The starting design was a 69-residue helical minibinder, modelled against an FMN-dependent NADH:quinone oxidoreductase from Bacteroidota.

Starting binder: SEKRAELDRLHEEYARLYREVWAPGDPEAAERNIEQAEGMLFFLSQQDIDTAIFVARRLVRLMKEKKRQ

Target: MGKLLIINASARKERSLSRHLTEVFVKNWKEKYPDDRITYRDVGQDNIPHVTEKWIAAAFTPAELRGAEDKETLKLSNQLVAELKDADVIVLGTPMYNWSVPSALKAYIDQVLRVNETVLVDKNNPENPYKGLLDDKKVYLLMVRGNAGYDPGEFYEHMDFQTNYLKTVFSIMGVEHIEHVSLNGVDFGEKKLEVAGEQIKNLICQEEIVA

A model of the two together, with the target as the first chain:
């Protein structure tokens, strides 16, 4: 019995293609793993606060020295971190906004990339000082792009700060198993959505839980 | 550099104060917590040394307040 965390980053609701992709993922996952628990995090609608100087001061203060204001400032961040730590599989559905991620997703990432919670620092290994703490997890990235050409070898590859950024963030936090599906060129023909849906189904059919 | 030396001095001051307050009760836990704070400051300094110094100064102030209790 596994635990699945679904993260939706789109600012849109019923018109969001990335939310549709996470719904397709959940449907197919339940067919294969009917008893798995599913938790939802709606980053696009949850008003994730931006990092402030107060937040930095709190997050980089050892827990035993945190006052009441520090603890209140970190309350949501701690909850988001706990959701990541509790999950076996993480699914992130996100559109490409301005060649990168939505601002709410960036705020989420800032809230969960925590020293001594999701990443450790080993100053004695200066060439690779970061050791991620989420190394037991698998990540699926379900990405939607308005334009086409962002995939490797294509004309706009150099402008894809969505895929490279997300892979970097999850790799820093220790995730070694990252899969992705991209819906490019937002041509809402049923055939393109169907192709992305088949890719999702195939990834789930090939899935196995790493012991 | 001058800023890196300041950060090191601030961490040394923090560690000294931390040991005075916490090491008598549990010296092994105190050293682990000092090491954790060093990791936090190292992480910040790789991105923005002025932010690391800001945090280090705050940690020293918090320890001085704790010592007075």
């Amino acid at each position: 019995m596994g635990k699945l965390l679904i993260i939706n980053a789109s600012a849109r609701k019923e018109r969001s293609l990335s939310r549709h992709l996470t719904e397709v993922f959940v449907k197919n996952w339940k067919e294969k793993y009917p008893d798995d628990r599913i938790t939802y995090r709606d980053v696009g609608q949850d008003n994730i606060p931006h990092v402030t100087e107060k937040w930095i001061a709190a997050a980089f203060t050892p827990a035993e020295l945190r006052g009441a204001e520090d603890k209140e400032t970190l309350k949501l961040s701690n909850q988001l971190v706990a959701e990541l730590k509790d999950a076996d599989v993480i699914v992130l559905g996100t559109p490409m906004y301005n060649w990168s991620v939505p601002s709410a997703l960036k705020a989420y990432i800032d809230q969960v990339l925590r020293v001594n919670e999701t990443v450790l620092v080993d100053k004695n290994n200066p060439e690779n000082p970061y050791k991620g703490l989420l190394d037991d997890k698998k990540v699926y990235l379900l990405m939607v792009r308005g334009n086409a050409g962002y995939d490797p070898g294509e004309f706009y590859e150099h402008m894809d700060f969505q895929t490279n950024y997300l892979k970097t963030v999850f790799s820093i936090m220790g995730v070694e198993h990252i899969e992705h599906v991209s819906l490019n060129g937002v041509d809402f023909g049923e055939k393109k959505l169907e192709v992305a849906g088949e890719q999702i189904k195939n990834l789930i059919c090939q899935e196995e839980i790493v012991a | 550099s001058e800023k890196r030396a300041e950060l090191d001095r601030l961490h040394e001051e923090y560690a000294r104060l931390y040991r005075e307050v916490w090491a008598p009760g549990d010296p092994e836990a105190a050293e682990r917590n000092i090491e954790q704070a060093e990791g936090m400051l190292f992480f910040l300094s790789q991105q923005d040394i002025d932010t690391a110094i800001f945090v280090a100064r705050r940690l020293v102030r918090l320890m001085k307040e704790k010592k007075r209790q």

The binder's second helix laid M40, F42, F43 and L44 across a largely nonpolar target surface that included F60, V115, V121 and Y130. Its third helix followed the target from E53 to L65, with binder R58 also reaching target D70. From the first helix, Y14 and Y18 met target L65 and E64, respectively.

All structures and effects on binding were computed rather than measured, reflecting how a structure prediction model judged the interface. Each step applied edits to the working design, the best found up to that point.

## Step 1: E38A, Q47Y, L62K

Binder E38 rested against target K123, Q47 had no consistent partner, and L62 grazed target T61 and L65. With all three replaced, the modelled interface was essentially unchanged, and the edits were not kept. A38 still met target K123, and Y47 found no partner. K62 lay against target T61, hydrogen-bonded to the L65 backbone and formed a salt bridge with D70. These added bonds brought no net gain in this combination, perhaps because exposed polar groups are already well served by water.

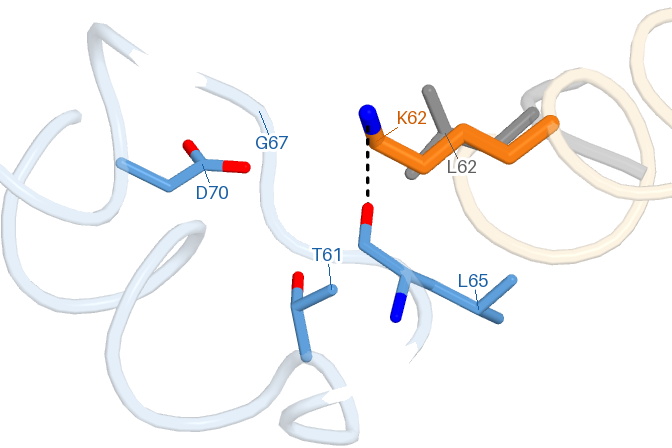
Binder edit L62K beside target T61, L65 and D70, with the old side chain gray, the new one orange and target residues blue. The close-ups each come from a single predicted structure, whose polar contacts are dashed; the text counts only contacts that most of the models share.

## Step 2: Q46H, L59K

Binder Q46 brushed target Y130, while L59 sat against target T61 and P62. The pair of edits was computed to be neutral, so the working design stayed as it was. H46 remained a marginal contact, and K59 kept only target P62. The nonpolar stem of lysine may have partly stood in for leucine.

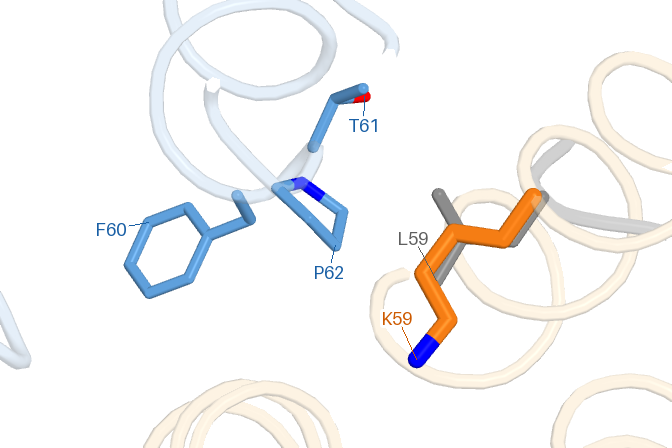
Binder edit L59K with target F60, T61 and P62.

## Step 3: G39F, R58I

Binder G39 lay just within reach of target V115 and V121. Binder R58 leaned on target A57, hydrogen-bonded to its backbone and to T61, and formed a salt bridge with D70. The variant was expected to be a far weaker binder and was dropped. It could not be placed reliably on the target, leaving no new contacts to read. Crowding by a ring in place of glycine, loss of arginine's polar bonds, or both could have been responsible.

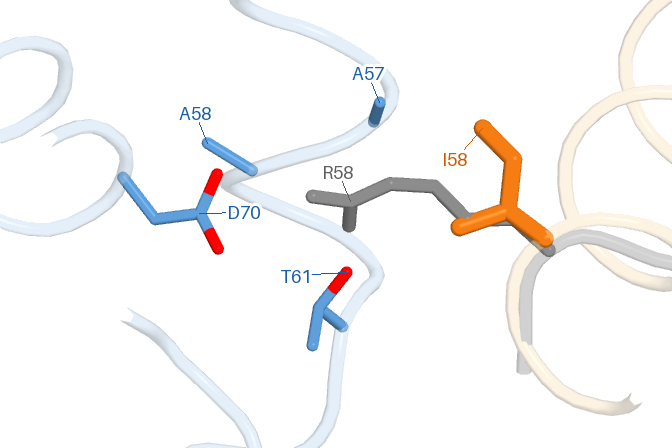
Binder edit R58I near target A57, T61 and D70.

## Step 4: M40K, F43Y

Binder M40 touched target F60, T61, P62 and V115, and binder F43 nestled among target F60, L113, V115, V121 and Y130. The modelled interface improved, and both edits entered the working design.

K40 stayed against target F60 and V115 and added a hydrogen bond to the T61 backbone, despite lying near the positively charged target R66. Y43 retained the ring's partners except target L113, and binder Q36 gained a backbone hydrogen bond to target N116. Lysine plausibly suited the site by pairing a nonpolar stem with a hydrogen-bonding tip, although its share of the gain could not be separated from tyrosine's.

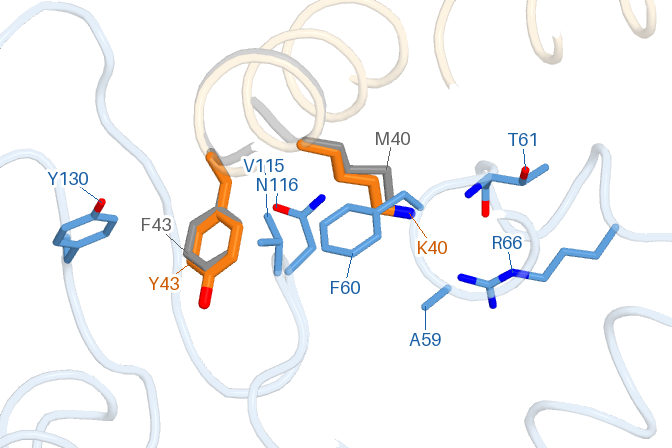
Binder edits M40K and F43Y among target F60, T61, R66, V115 and Y130.

## Step 5: W22F, Y43L

Binder W22 contacted target E64 and L65, while Y43 spanned target F60, V115, V121 and Y130. Shrinking both was computed to be strongly unfavorable, and neither edit was kept. F22 held only target L65, and L43 lost target V115 and V121. The backbone bond from binder Q36 to target N116 also disappeared. Leucine may have been too short to cover the patch, though the smaller ring at position 22 could have contributed.

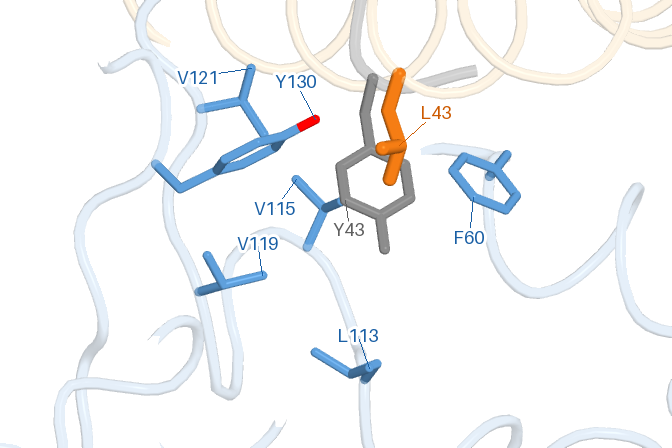
Binder edit Y43L with target F60, V115, V121 and Y130.

## Step 6: N33A, Y43M, T51V

Binder Y43, in the same nonpolar patch, was edited along with N33 and T51, which only skimmed target E64 and I56, respectively. The modelled interface deteriorated, and the variant was set aside. A33 and V51 remained peripheral. M43 reached target V115, V121 and Y130 but lost F60, and binder Q36 again lost its backbone bond. Leucine and methionine had each surrendered a different part of the patch, suggesting that an aromatic ring covered it best, although neither was tested alone.

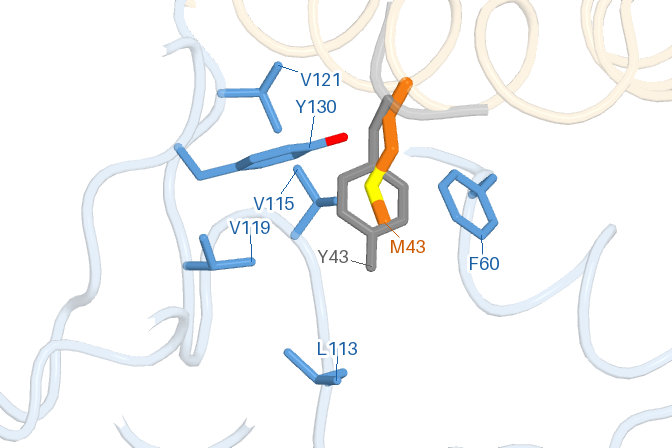
Binder edit Y43M with target F60, V115, V121 and Y130.

## Step 7: Y14F, K40V, R58F

Binder Y14 rested on target L65. Binder K40 met target F60, V115 and the T61 backbone, and R58 engaged target A57, T61 and D70. Together the edits were computed to be highly unfavorable and were discarded. No dependable bound arrangement emerged. Each edit removed a polar group, and the lost hydrogen-bonding ability at positions 40 and 58 offered a likely explanation.

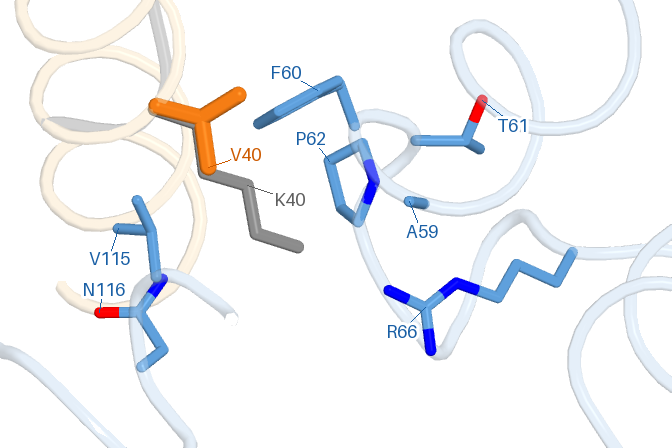
Binder edit K40V near target F60, T61, R66 and V115.

## Step 8: F42L

Binder F42 lay against target V121, K123 and P129. With leucine there, the design was expected to be a stronger binder, and it became the working design. L42 kept target V121 and K123 but gave up P129. Elsewhere, binder K40 gained a hydrogen bond to the target A59 backbone, and binder E38 lost touch with target K123. This lone edit accounted for the gain, possibly because a smaller side chain let the helix settle more comfortably.

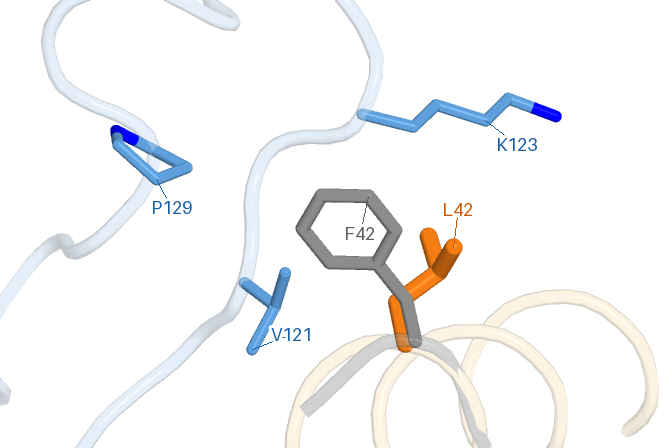
Binder edit F42L beside target V121, K123 and P129.

## Step 9: A5E, Q36D, K40M

Binder A5 had no regular target contact, while Q36 touched target N116 and made a backbone hydrogen bond to it. Binder K40 bonded to the backbones of target A59 and T61. The edits were computed to be unfavorable and were not adopted. E5 stayed out of contact, and D36 preserved the interactions with target N116. M40 regained its original nonpolar contacts but could not make lysine's hydrogen bonds. That loss was a plausible cause, consistent with step 4, though the added negative charges might also have mattered.

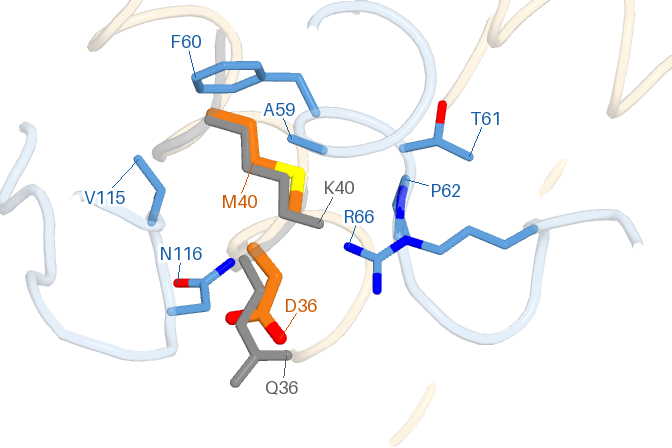
Binder edits K40M and Q36D with target A59, F60, T61 and N116.

## Step 10: R58V

Binder R58, still linked to target A57, T61 and D70, was now edited alone. The modelled interface deteriorated sharply, so arginine stayed. V58 merely grazed target T61, with the hydrogen bonds and salt bridge gone. Binder Y14 also lost target L65, and K40 lost its bond to target A59. Arginine's long reach and charged tip apparently helped seat the binder well beyond its own site, which would also fit steps 3 and 7.

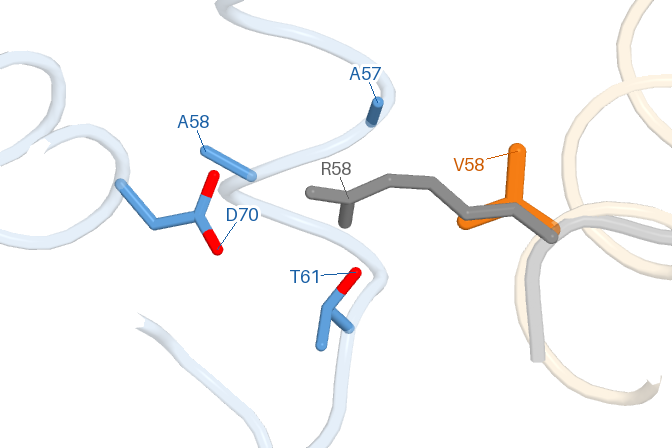
Binder edit R58V facing target A57, T61 and D70.

## Step 11: M63I

Binder M63 leaned on target L65. Isoleucine left the expected binding about the same and was not carried forward. I63 had no lasting contact with the target, implying that methionine's contact there contributed little.

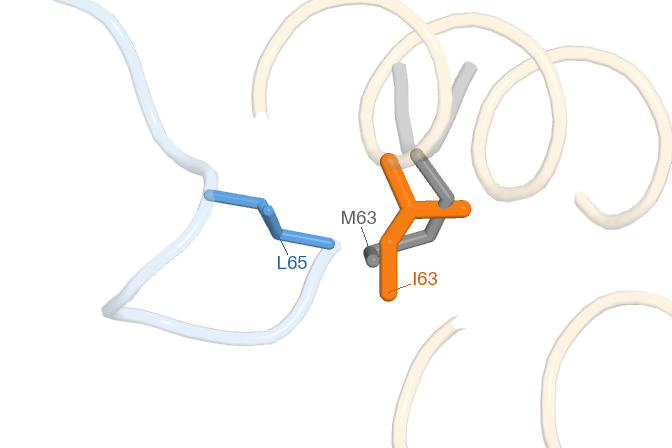
Binder edit M63I near target L65.

## Step 12: H11F, N33K, Q36L

Binder H11 had no consistent partner, N33 brushed target E64, and Q36 lay against target N116. The combination was computed to be favorable, and all three edits joined the working design. F11 and K33 were no more engaged than their predecessors. L36 kept both the contact with target N116 and the backbone hydrogen bond, which needs no polar side chain on the binder. Binder K40 even lost its bond to target T61. The contacts did not explain the gain, and no single edit could be credited.

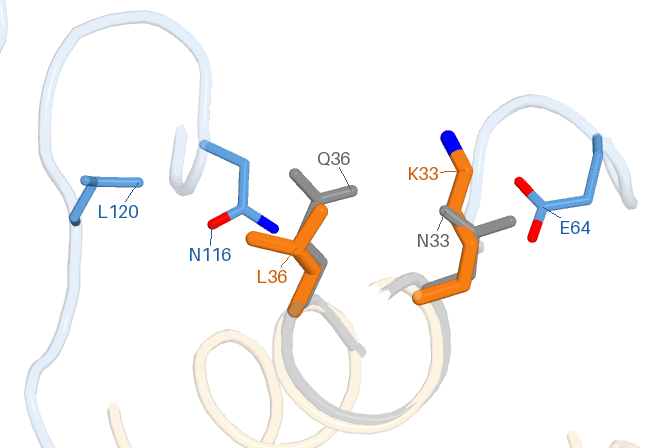
Binder edits Q36L and N33K with target E64, N116 and L120.

## Step 13: L42M, R58P, M63D

Binder L42 touched target V121 and K123, R58 held target A57, T61 and D70, and M63 met target L65. A much weaker binder was expected from these edits, and the working design was retained. The prediction gave no trustworthy placement. Proline lacks arginine's polar tip and tends to disrupt helices, making it the likeliest cause in light of step 10, although the other edits were not cleared.

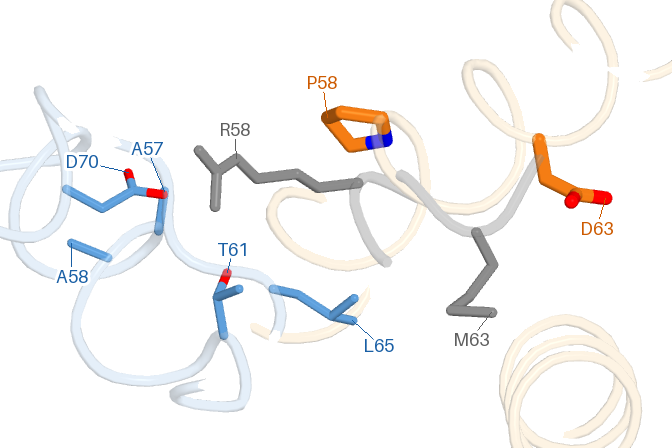
Binder edits R58P and M63D, with the variant laid onto the earlier design's pose, near target A57, T61, L65 and D70.

## Step 14: M63V

Binder M63, still against target L65, was shortened to valine. The modelled interface held level, and methionine remained. V63 kept the contact that isoleucine had lost, yet the two fared alike, again suggesting that little depended on it.

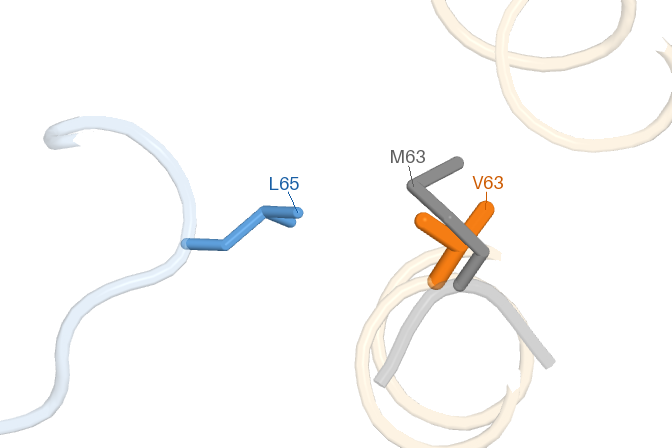
Binder edit M63V beside target L65.

## Step 15: A23G

Binder A23 made no sustained contact with the target. Removing its methyl group was computed to make little difference, and the edit was not kept. G23 likewise had no partner, which probably explained the tolerance. Neighboring binder W22 picked up target E64 without evident benefit.

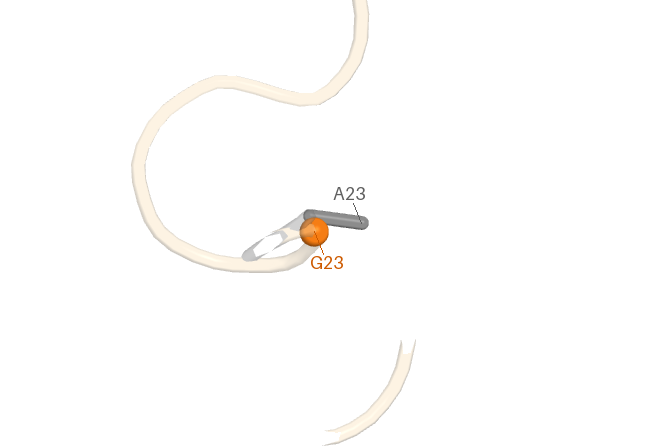
Binder edit A23G, with no target residue close enough to be drawn.

## Step 16: W22Y

Binder W22 rested on target L65. The tyrosine variant was expected to bind about as well, leaving the working design unchanged. Y22 only skimmed target L65, so tryptophan's bulk appeared dispensable. This pointed indirectly to Y43L as the costlier edit in step 5.

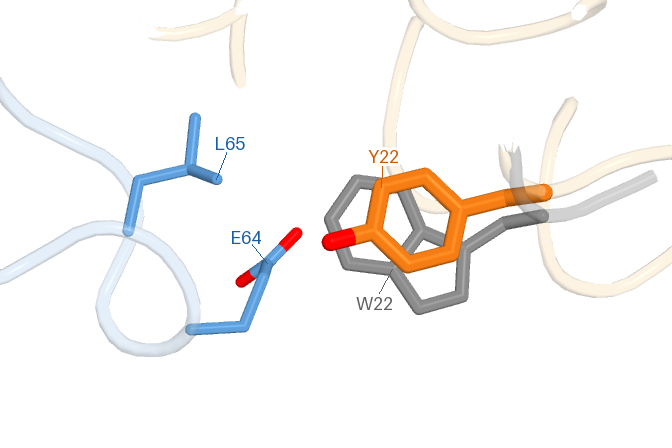
Binder edit W22Y near target E64 and L65.

## The final design and its interface

The best design carried H11F, N33K, Q36L, M40K, F42L and F43Y, gathered in steps 4, 8 and 12. Its interface was confidently predicted, and it was expected to be a far stronger binder than the starting design.

Final binder: SEKRAELDRLFEEYARLYREVWAPGDPEAAERKIELAEGKLLYLSQQDIDTAIFVARRLVRLMKEKKRQ

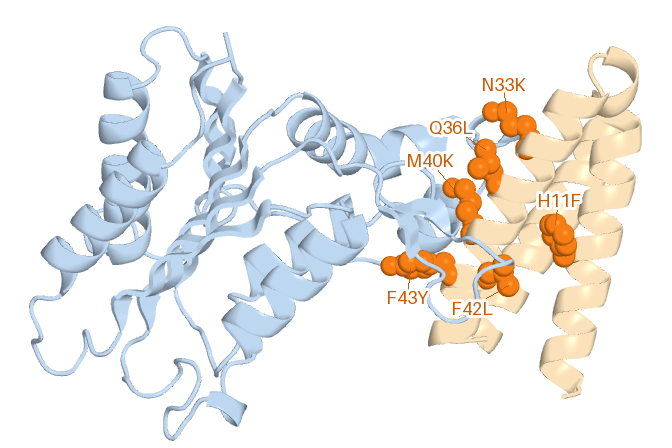
The whole final complex, with the target pale blue, the binder pale orange and side chains that differ from the start as orange spheres.

The predictions most clearly favored arginine at binder position 58, hydrogen-bonding to target A57 and T61 and pairing with D70. Every variant lacking it was computed to be far worse, including the lone edit to valine.

On the binder's second helix, they favored an aromatic ring at position 43 to span target F60, V115, V121 and Y130. They also favored lysine at position 40, its stem against target F60 and V115 and its tip bonding to the nearby target backbone. Both preferences rested on combined edits, whereas the advantage of leucine over phenylalanine at position 42, against target V121 and K123, was shown in isolation. Binder F11, K33 and L36 were supported only as a group.

Binder positions 22 and 63, around target L65, tolerated conservative edits, and an added salt bridge from position 62 brought no evident gain. The predictions argued mainly against nonpolar replacements for the binder's R58 and K40, aliphatic side chains at position 43, and a bulky ring at position 42.